The target is the PqqA binding protein from Pseudomonadaceae.

Target sequence: MSGLTGTPDMTTLTSHHVPMIRRGFRLQFEPAQGCHVLLYPEGMIKLNDSAGEILQQVDGKRSVAEIIDNLHQRFPDVPGIDEDILAFIEVAHAQFWIELR

Starting nanobody sequence: QVQLQESGGGLVQAGGSLRLSCAASGFSFGFNSMGWYRQAPGKEREFVAWIYFRGGTNYADSVKGRFTISRDNAKNTVYLQMNSLKPEDTAVYYCARDRDFVISDDYYWGQGTQVTVSS

Predicted complex (target, then binder):
Amino acid sequence: MSGLTGTPDMTTLTSHHVPMIRRGFRLQFEPAQGCHVLLYPEGMIKLNDSAGEILQQVDGKRSVAEIIDNLHQRFPDVPGIDEDILAFIEVAHAQFWIELR
Amino acid sequence: QVQLQESGGGLVQAGGSLRLSCAASGFSFGFNSMGWYRQAPGKEREFVAWIYFRGGTNYADSVKGRFTISRDNAKNTVYLQMNSLKPEDTAVYYCARDRDFVISDDYYWGQGTQVTVSS
Repeated sequence: MSGLTGTPDMTTLTSHHVPMIRRGFRLQFEPAQGCHVLLYPEGMIKLNDSAGEILQQVDGKRSVAEIIDNLHQRFPDVPGIDEDILAFIEVAHAQFWIELR
Repeated sequence: QVQLQESGGGLVQAGGSLRLSCAASGFSFGFNSMGWYRQAPGKEREFVAWIYFRGGTNYADSVKGRFTISRDNAKNTVYLQMNSLKPEDTAVYYCARDRDFVISDDYYWGQGTQVTVSS
């Protein structure tokens, strides 16, 4: 039902939030470029390597904590991955690519 | 804030070697892909080498086999080992990272380090 986090808690991302790609966007891998893109009716957004990895975890079921845990497991020696994941989710939410439940 | 600081440039004779360093701060170094570009006087800035956070690398054709990009996550540093240097490698070398989370032509750049190769 709700596609957005409510106020006053909407501006503060927590590890319990569950991100979901908004209707109207579709995550797709583009083999010719070796990168993921977000497709929408008026265009596409080419994602860098880390954004692609994060968005592949976003399924409307995993919490932010679970996304972080999964990416730690996949990239066990990458320092600061939590901070990058949180920063991406904030950007993606502000750009209306994702919603937080 | 994202900060990139190059070092290791200098004057070197043709056939010689240099190792450039780029110290990085203000972002997750290990989860970001980074690279090197260069700019000779009167020319556009051109791609040299890229290293992905997963470890893969890519090089401009003009430097393949002579240059090696690497990274040390413990030191928050990316390196460019330049061997068999030629006068045409003379340029200011810039460390680069994508801005935000999208691929664009708008990078974070360092201040650059001069490499001069004499014949």

All structures here are computed, and every binding outcome is a prediction drawn from them, not a measurement.

## Trial 1: D98T

Binder Asp98, in CDR3, only grazes target Asn48. What does D98T do?

Prediction: Binding is weaker than in the starting design, which remains the running best. Thr98 grazes the same residue, so the contacts do not explain the loss.

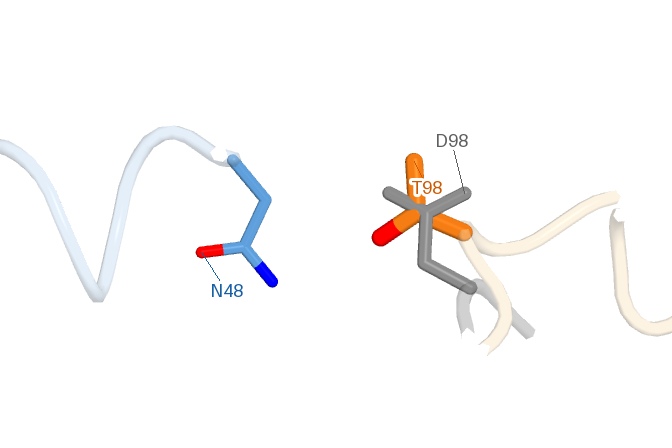
D98T beside target Asn48, with the old side chain gray, the new one orange and target residues blue. Each close-up shows one of several predicted models, with close polar atoms joined by dashes; the description keeps to bonds found in a majority of the models.

## Trial 2: G30F

Binder Gly30, in CDR1, lightly brushes target Val78 and Pro79. How does G30F fare?

Prediction: This is a predicted loss. Phe30 rests against target Val78, but binder Phe31 loses contact with target Ile54. The added ring may unsettle its neighbor.

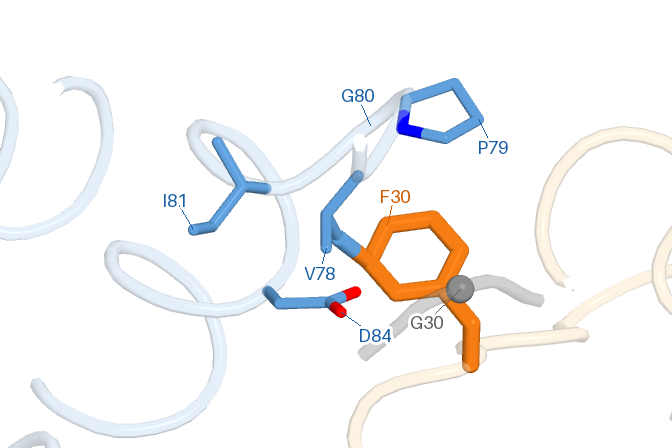
G30F near target Val78, Pro79 and Gly80.

## Trial 3: F31Y

Binder Phe31, in CDR1, sits among target Ser50, Ile54, Val78, Ile81 and Asp84. What happens when F31Y adds a hydroxyl?

Prediction: Binding is much weaker, and the variant has no reliable placement on the target. This largely nonpolar pocket probably has little room for an added polar group.

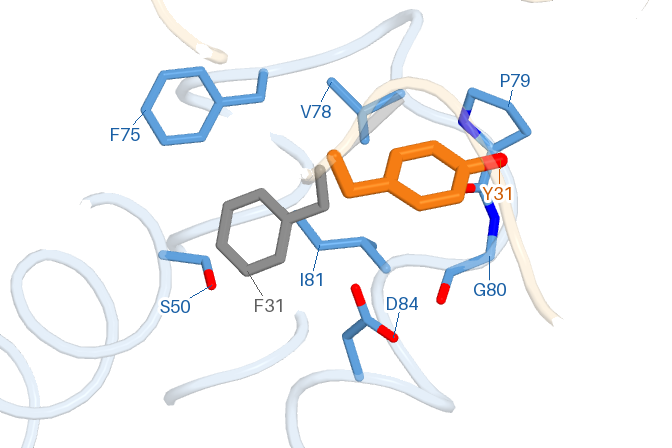
F31Y laid onto the earlier design's pose, near target Ser50, Val78, Ile81 and Asp84.

## Trial 4: D100K and V102L

In the binder's CDR3, Asp100 has no lasting target contact, while Val102 touches target Trp97. What comes of pairing D100K with V102L?

Prediction: The pair gives a predicted loss, with no dependable bound structure. The charge reversal, the longer nonpolar side chain or both could be responsible.

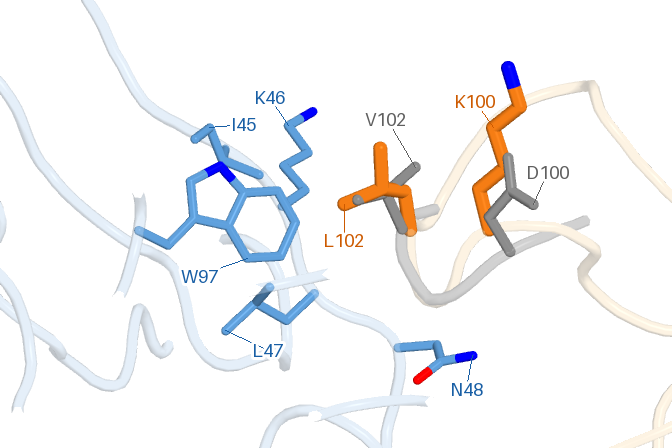
D100K and V102L near target Ile45, Asn48 and Trp97.

## Trial 5: G30I

Binder Gly30 just reaches target Val78 and Pro79. How does a branched side chain, G30I, compare?

Prediction: Predicted binding is weaker, although Ile30 lies against both residues. Since phenylalanine also lost here, the loop may need glycine's small size or backbone freedom.

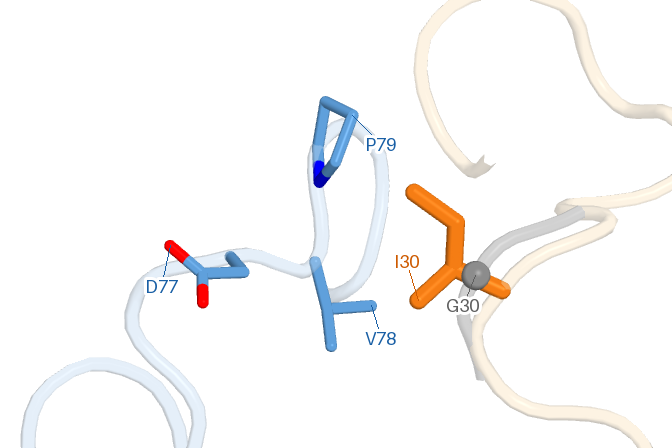
G30I beside target Asp77, Val78 and Pro79.

## Trial 6: G30I and F101Y

Binder Gly30 brushes target Val78 and Pro79. Binder Phe101, in CDR3, contacts target Ala51, Ala87, Phe88 and Val91, and its backbone hydrogen-bonds to that of target Asn48. What do G30I and F101Y do together?

Prediction: They bring a predicted loss. Ile30 again meets target Val78 and Pro79, while Tyr101 keeps the backbone bond but loses target Ala87. The hydroxyl may fit this nonpolar patch poorly, but G30I loses on its own, so tyrosine's share is unclear.

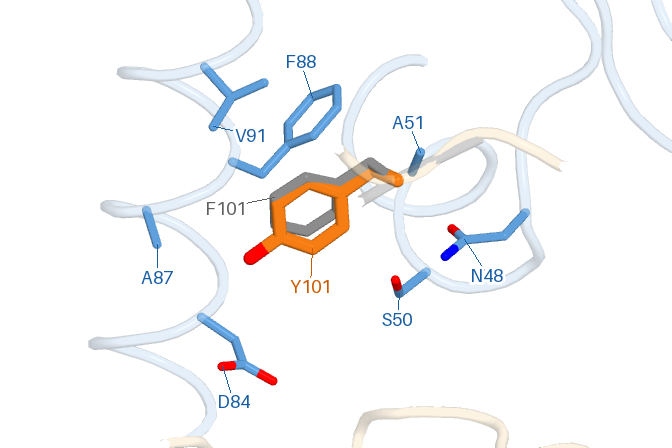
F101Y among target Asn48, Ala51, Ala87, Phe88 and Val91.

## Trial 7: F101L

The ring of binder Phe101 lies against target Ala51, Ala87, Phe88 and Val91. What is the effect of F101L?

Prediction: Binding is weaker, and no trustworthy pose emerges. Leucine is also nonpolar, so the ring's size and flat shape probably matter.

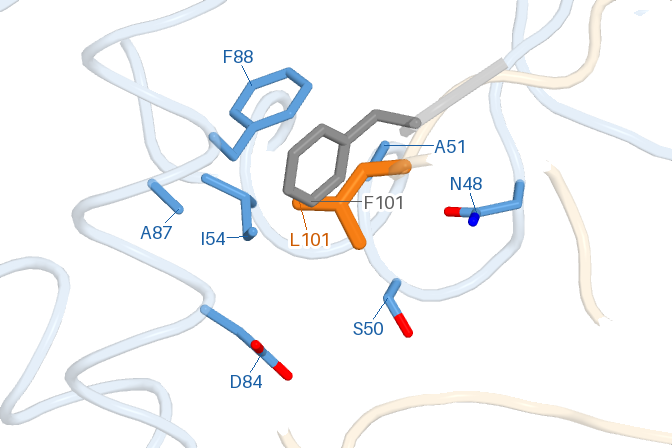
F101L near target Ala51, Ala87 and Phe88.

## Trial 8: F53L

Binder Phe53, in CDR2, lies against target Asp49, Ser50, Glu53 and Phe75. What is the effect of F53L?

Prediction: Binding is stronger, and this variant becomes the running best. Leu53 gives up target Glu53, keeps the other contacts and hydrogen-bonds through its backbone to target Asp49. Binder Phe31 trades target Val78 for Glu53. The smaller side chain may let the loop settle into hydrogen-bonding range.

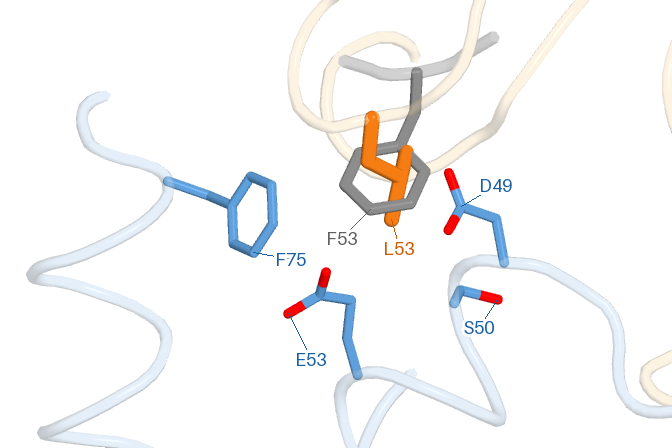
F53L among target Asp49, Ser50, Glu53 and Phe75.

## Trial 9: V102L

In the running best, binder Val102 touches target Ile45 and Trp97. How does V102L fare alone?

Prediction: The result is a predicted loss. Leu102 keeps target Trp97 but loses Ile45, suggesting that compact valine fits this spot better.

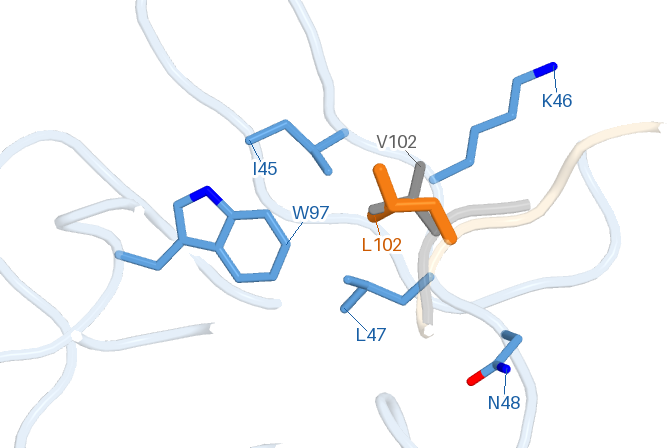
V102L near target Ile45 and Trp97.

## Trial 10: F31T and L53Y

Binder Phe31 now contacts target Ser50, Glu53, Ile54, Phe75 and Ile81, while binder Leu53 meets target Asp49, Ser50 and Phe75. What follows from F31T with L53Y?

Prediction: A large predicted loss follows, without a reliable pose. Threonine may underfill the pocket, and tyrosine may undo the benefit of leucine, but their effects cannot be separated.

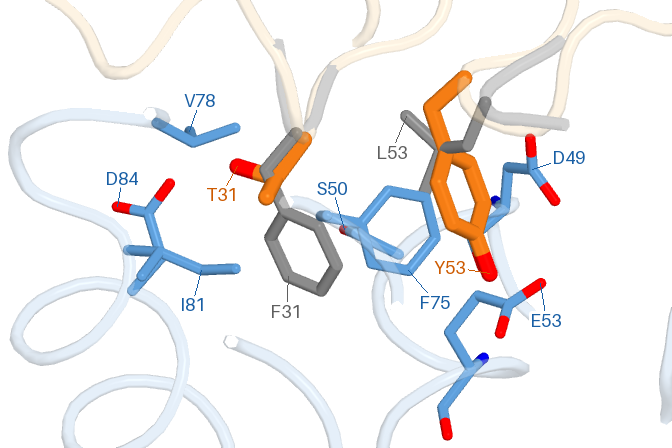
F31T and L53Y laid onto the earlier design's pose, near target Asp49, Ser50, Phe75 and Ile81.

## Trial 11: D105G

Binder Asp105, in CDR3, makes no consistent target contact. Does D105G matter?

Prediction: It gives a predicted gain and joins F53L in the running best. Gly105 also lacks steady contact, though binder Ser33 now rests against target Asp49. Removing a charge or freeing the loop might help, but the contacts leave the cause open.

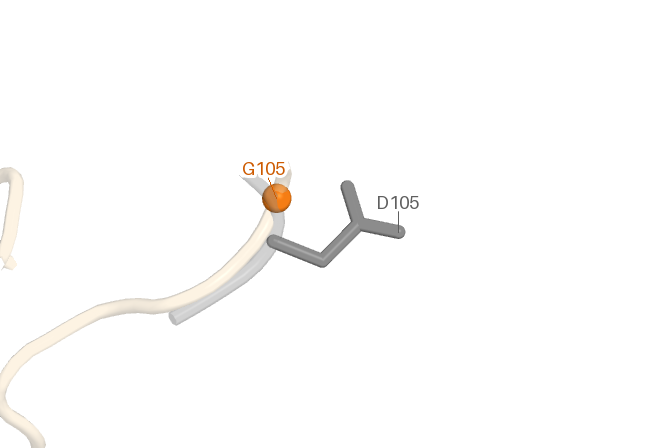
D105G, with no target residue close enough to draw.

## Trial 12: I103D

Binder Ile103, in CDR3, touches target Cys35, Lys46, Leu47 and Asn48, and its backbone hydrogen-bonds to that of Lys46. What does I103D do?

Prediction: Predicted binding is weaker. Asp103 keeps the bond and contact with target Lys46 but loses the rest. A negative charge near lysine apparently cannot replace isoleucine's nonpolar packing.

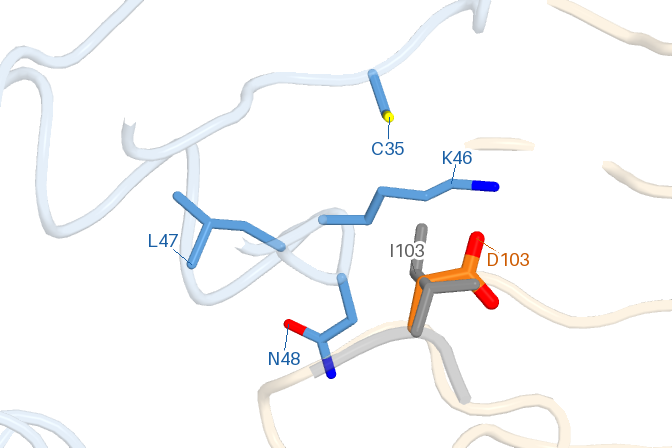
I103D beside target Cys35, Lys46, Leu47 and Asn48.

## Trial 13: R99S

Binder Arg99, in CDR3, has no regular partner on the target. Does R99S matter?

Prediction: It causes a predicted loss. Binder Ser99 gains a backbone hydrogen bond to target Asn48 as binder Asp100 loses its own, and binder Phe101 loses target Ala51. Binder Ser33 switches from packing to hydrogen bonding with target Asp49. Arginine may help hold CDR3 in shape.

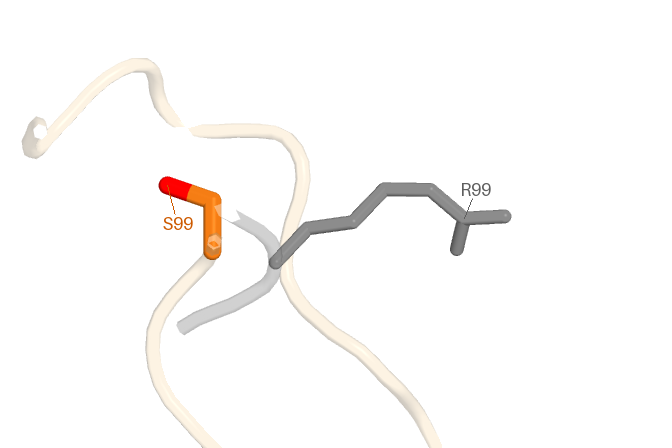
R99S, with no target residue near enough to show.

## Trial 14: R54N and D98E

Binder Arg54, in CDR2, forms a salt bridge with target Glu53 but also touches the like-charged target Arg74. Binder Asp98 now rests on target Asn48. How do R54N and D98E fare together?

Prediction: Binding is stronger, and both edits enter the running best. Asn54 has no lasting target contact, while Glu98 still meets target Asn48. Either relief of charge repulsion or glutamate's longer reach could contribute.

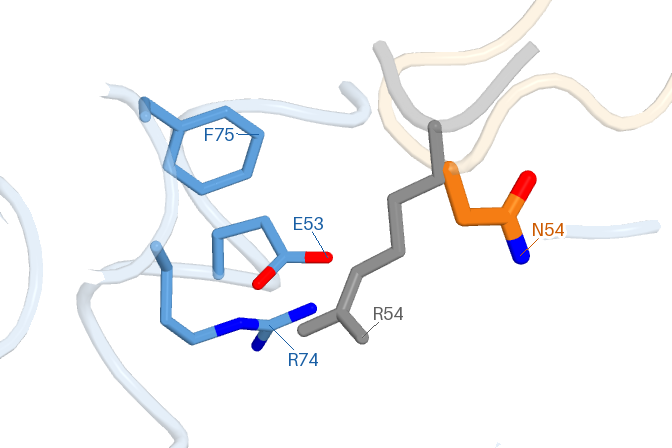
R54N near target Glu53, Arg74 and Phe75.

## Trial 15: N54R

Binder Asn54 has no steady partner on the target. What happens when N54R restores arginine while binder Glu98 stays?

Prediction: Binding is essentially unchanged, and the running best keeps Asn54. Arg54 regains the salt bridge to target Glu53 and the close approach to target Arg74, which may cancel out. This points to D98E as the source of the previous gain, though the contacts do not show why.

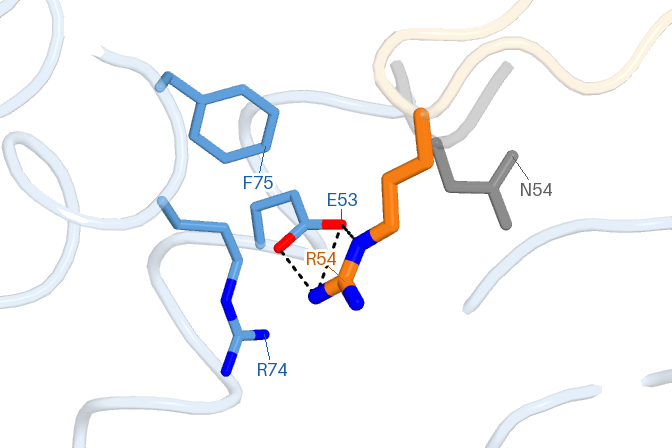
N54R near target Glu53, Arg74 and Phe75.

## Trial 16: F101M

Binder Phe101 still covers target Ala51, Ala87, Phe88 and Val91. How does a flexible side chain, F101M, compare?

Prediction: Predicted binding is far weaker. Met101 has a backbone hydrogen bond to target Asn48 but none of the ring's packing, and the binder shifts. Binder Ser28 loses its hydrogen bonds, while binder Phe29 and Gly30 reach target Asp84 and the backbone of binder Phe31 bonds to target Ser50. The ring probably anchors the whole pose.

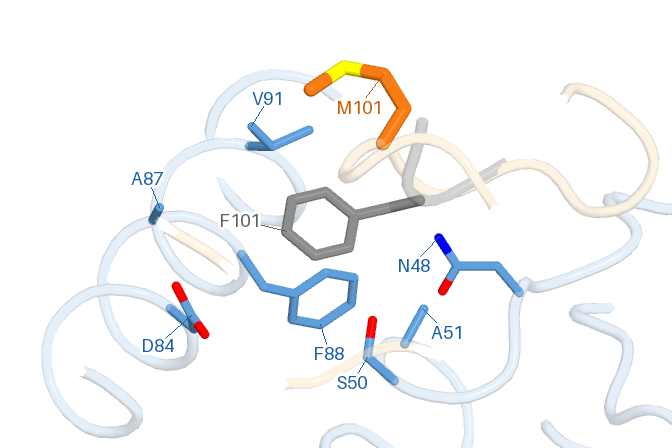
F101M near target Asn48, Ala51, Phe88 and Val91.

## Trial 17: L53W and F101N

Binder Leu53 touches target Asp49, Ser50 and Phe75, and binder Phe101 occupies the patch around target Phe88. What comes of L53W with F101N?

Prediction: The predicted loss is large, and the binder cannot be placed with confidence. Small, polar asparagine probably suits the patch poorly, and tryptophan may crowd CDR2, but neither edit is tested alone.

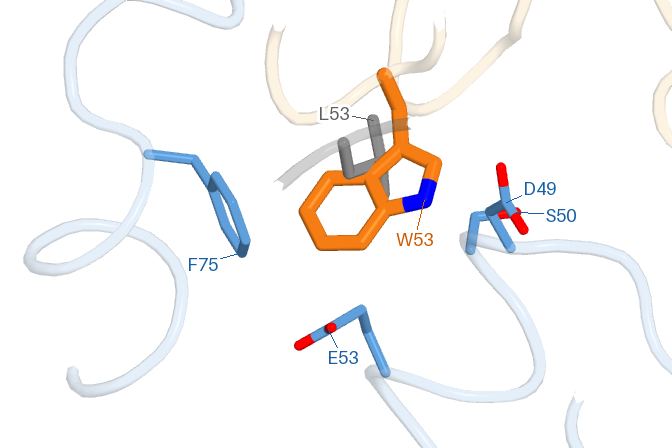
L53W near target Asp49, Ser50, Glu53 and Phe75.

## Trial 18: S28I

Binder Ser28, in CDR1, hydrogen-bonds to target Asp84 and to the backbone of target Pro79 and Gly80. What does S28I do?

Prediction: Binding is much weaker. Ile28 lies against target Gly80, Ile81 and Asp84 without those bonds. Binder Phe31 loses target Glu53 and gains a backbone bond to target Ser50, while binder Asn73 reaches target Asp77. The new contacts apparently cannot make up for serine's hydroxyl.

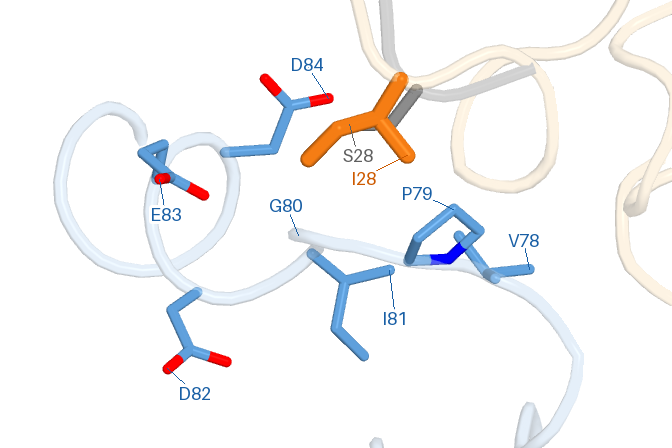
S28I beside target Pro79, Gly80, Ile81 and Asp84.

## Trial 19: E98D and F101Y

Binder Glu98 rests on target Asn48, and binder Phe101 on target Ala51, Ala87, Phe88 and Val91. How do E98D and F101Y fare together?

Prediction: They produce a large predicted loss. Asp98 still touches target Asn48, and Tyr101 keeps its backbone bond but again loses target Ala87. Undoing a likely gain and adding a hydroxyl to a nonpolar patch may both contribute.

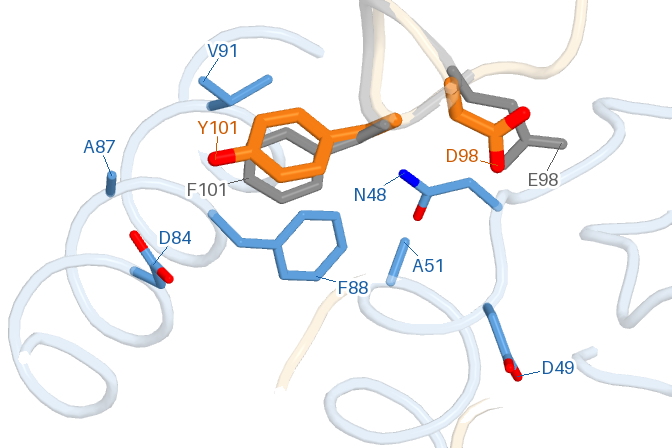
E98D and F101Y near target Asn48, Ala87, Phe88 and Val91.

## What the predictions favor

The overall best design carries F53L, R54N, D98E and D105G, and its predicted binding is far stronger than that of the start, with a confidently modeled interface.

Final sequence: QVQLQESGGGLVQAGGSLRLSCAASGFSFGFNSMGWYRQAPGKEREFVAWIYLNGGTNYADSVKGRFTISRDNAKNTVYLQMNSLKPEDTAVYYCARERDFVISGDYYWGQGTQVTVSS

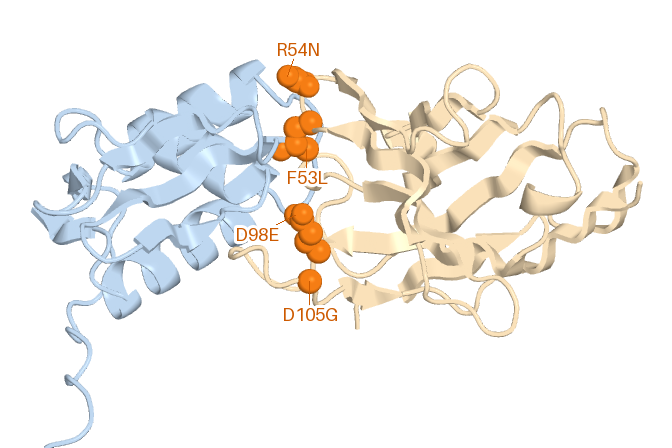
The final complex, with the target pale blue, the binder pale orange and side chains that differ from the start as orange spheres.

The predictions favor two phenylalanine anchors on the binder: Phe31 in the pocket by target Ile54, Phe75 and Ile81, and Phe101 against target Ala51, Ala87, Phe88 and Val91. Every variant replacing either has weaker predicted binding, even with tyrosine.

Around these anchors, they favor aliphatic binder side chains: Leu53 by target Asp49 and Phe75, Val102 by target Ile45 and Trp97, and Ile103 along target Lys46 to Asn48. Polar support comes from the small hydrogen-bonding side chain of binder Ser28 and from CDR3 backbone bonds to target Lys46 and Asn48.

Elsewhere on the binder, they favor glutamate at 98, arginine at 99 and glycine at 105, while 54 accepts asparagine or arginine. They argue against bulk at 30, a nonpolar replacement for Ser28, a negative charge at 103 and, less certainly, large aromatic rings at 53.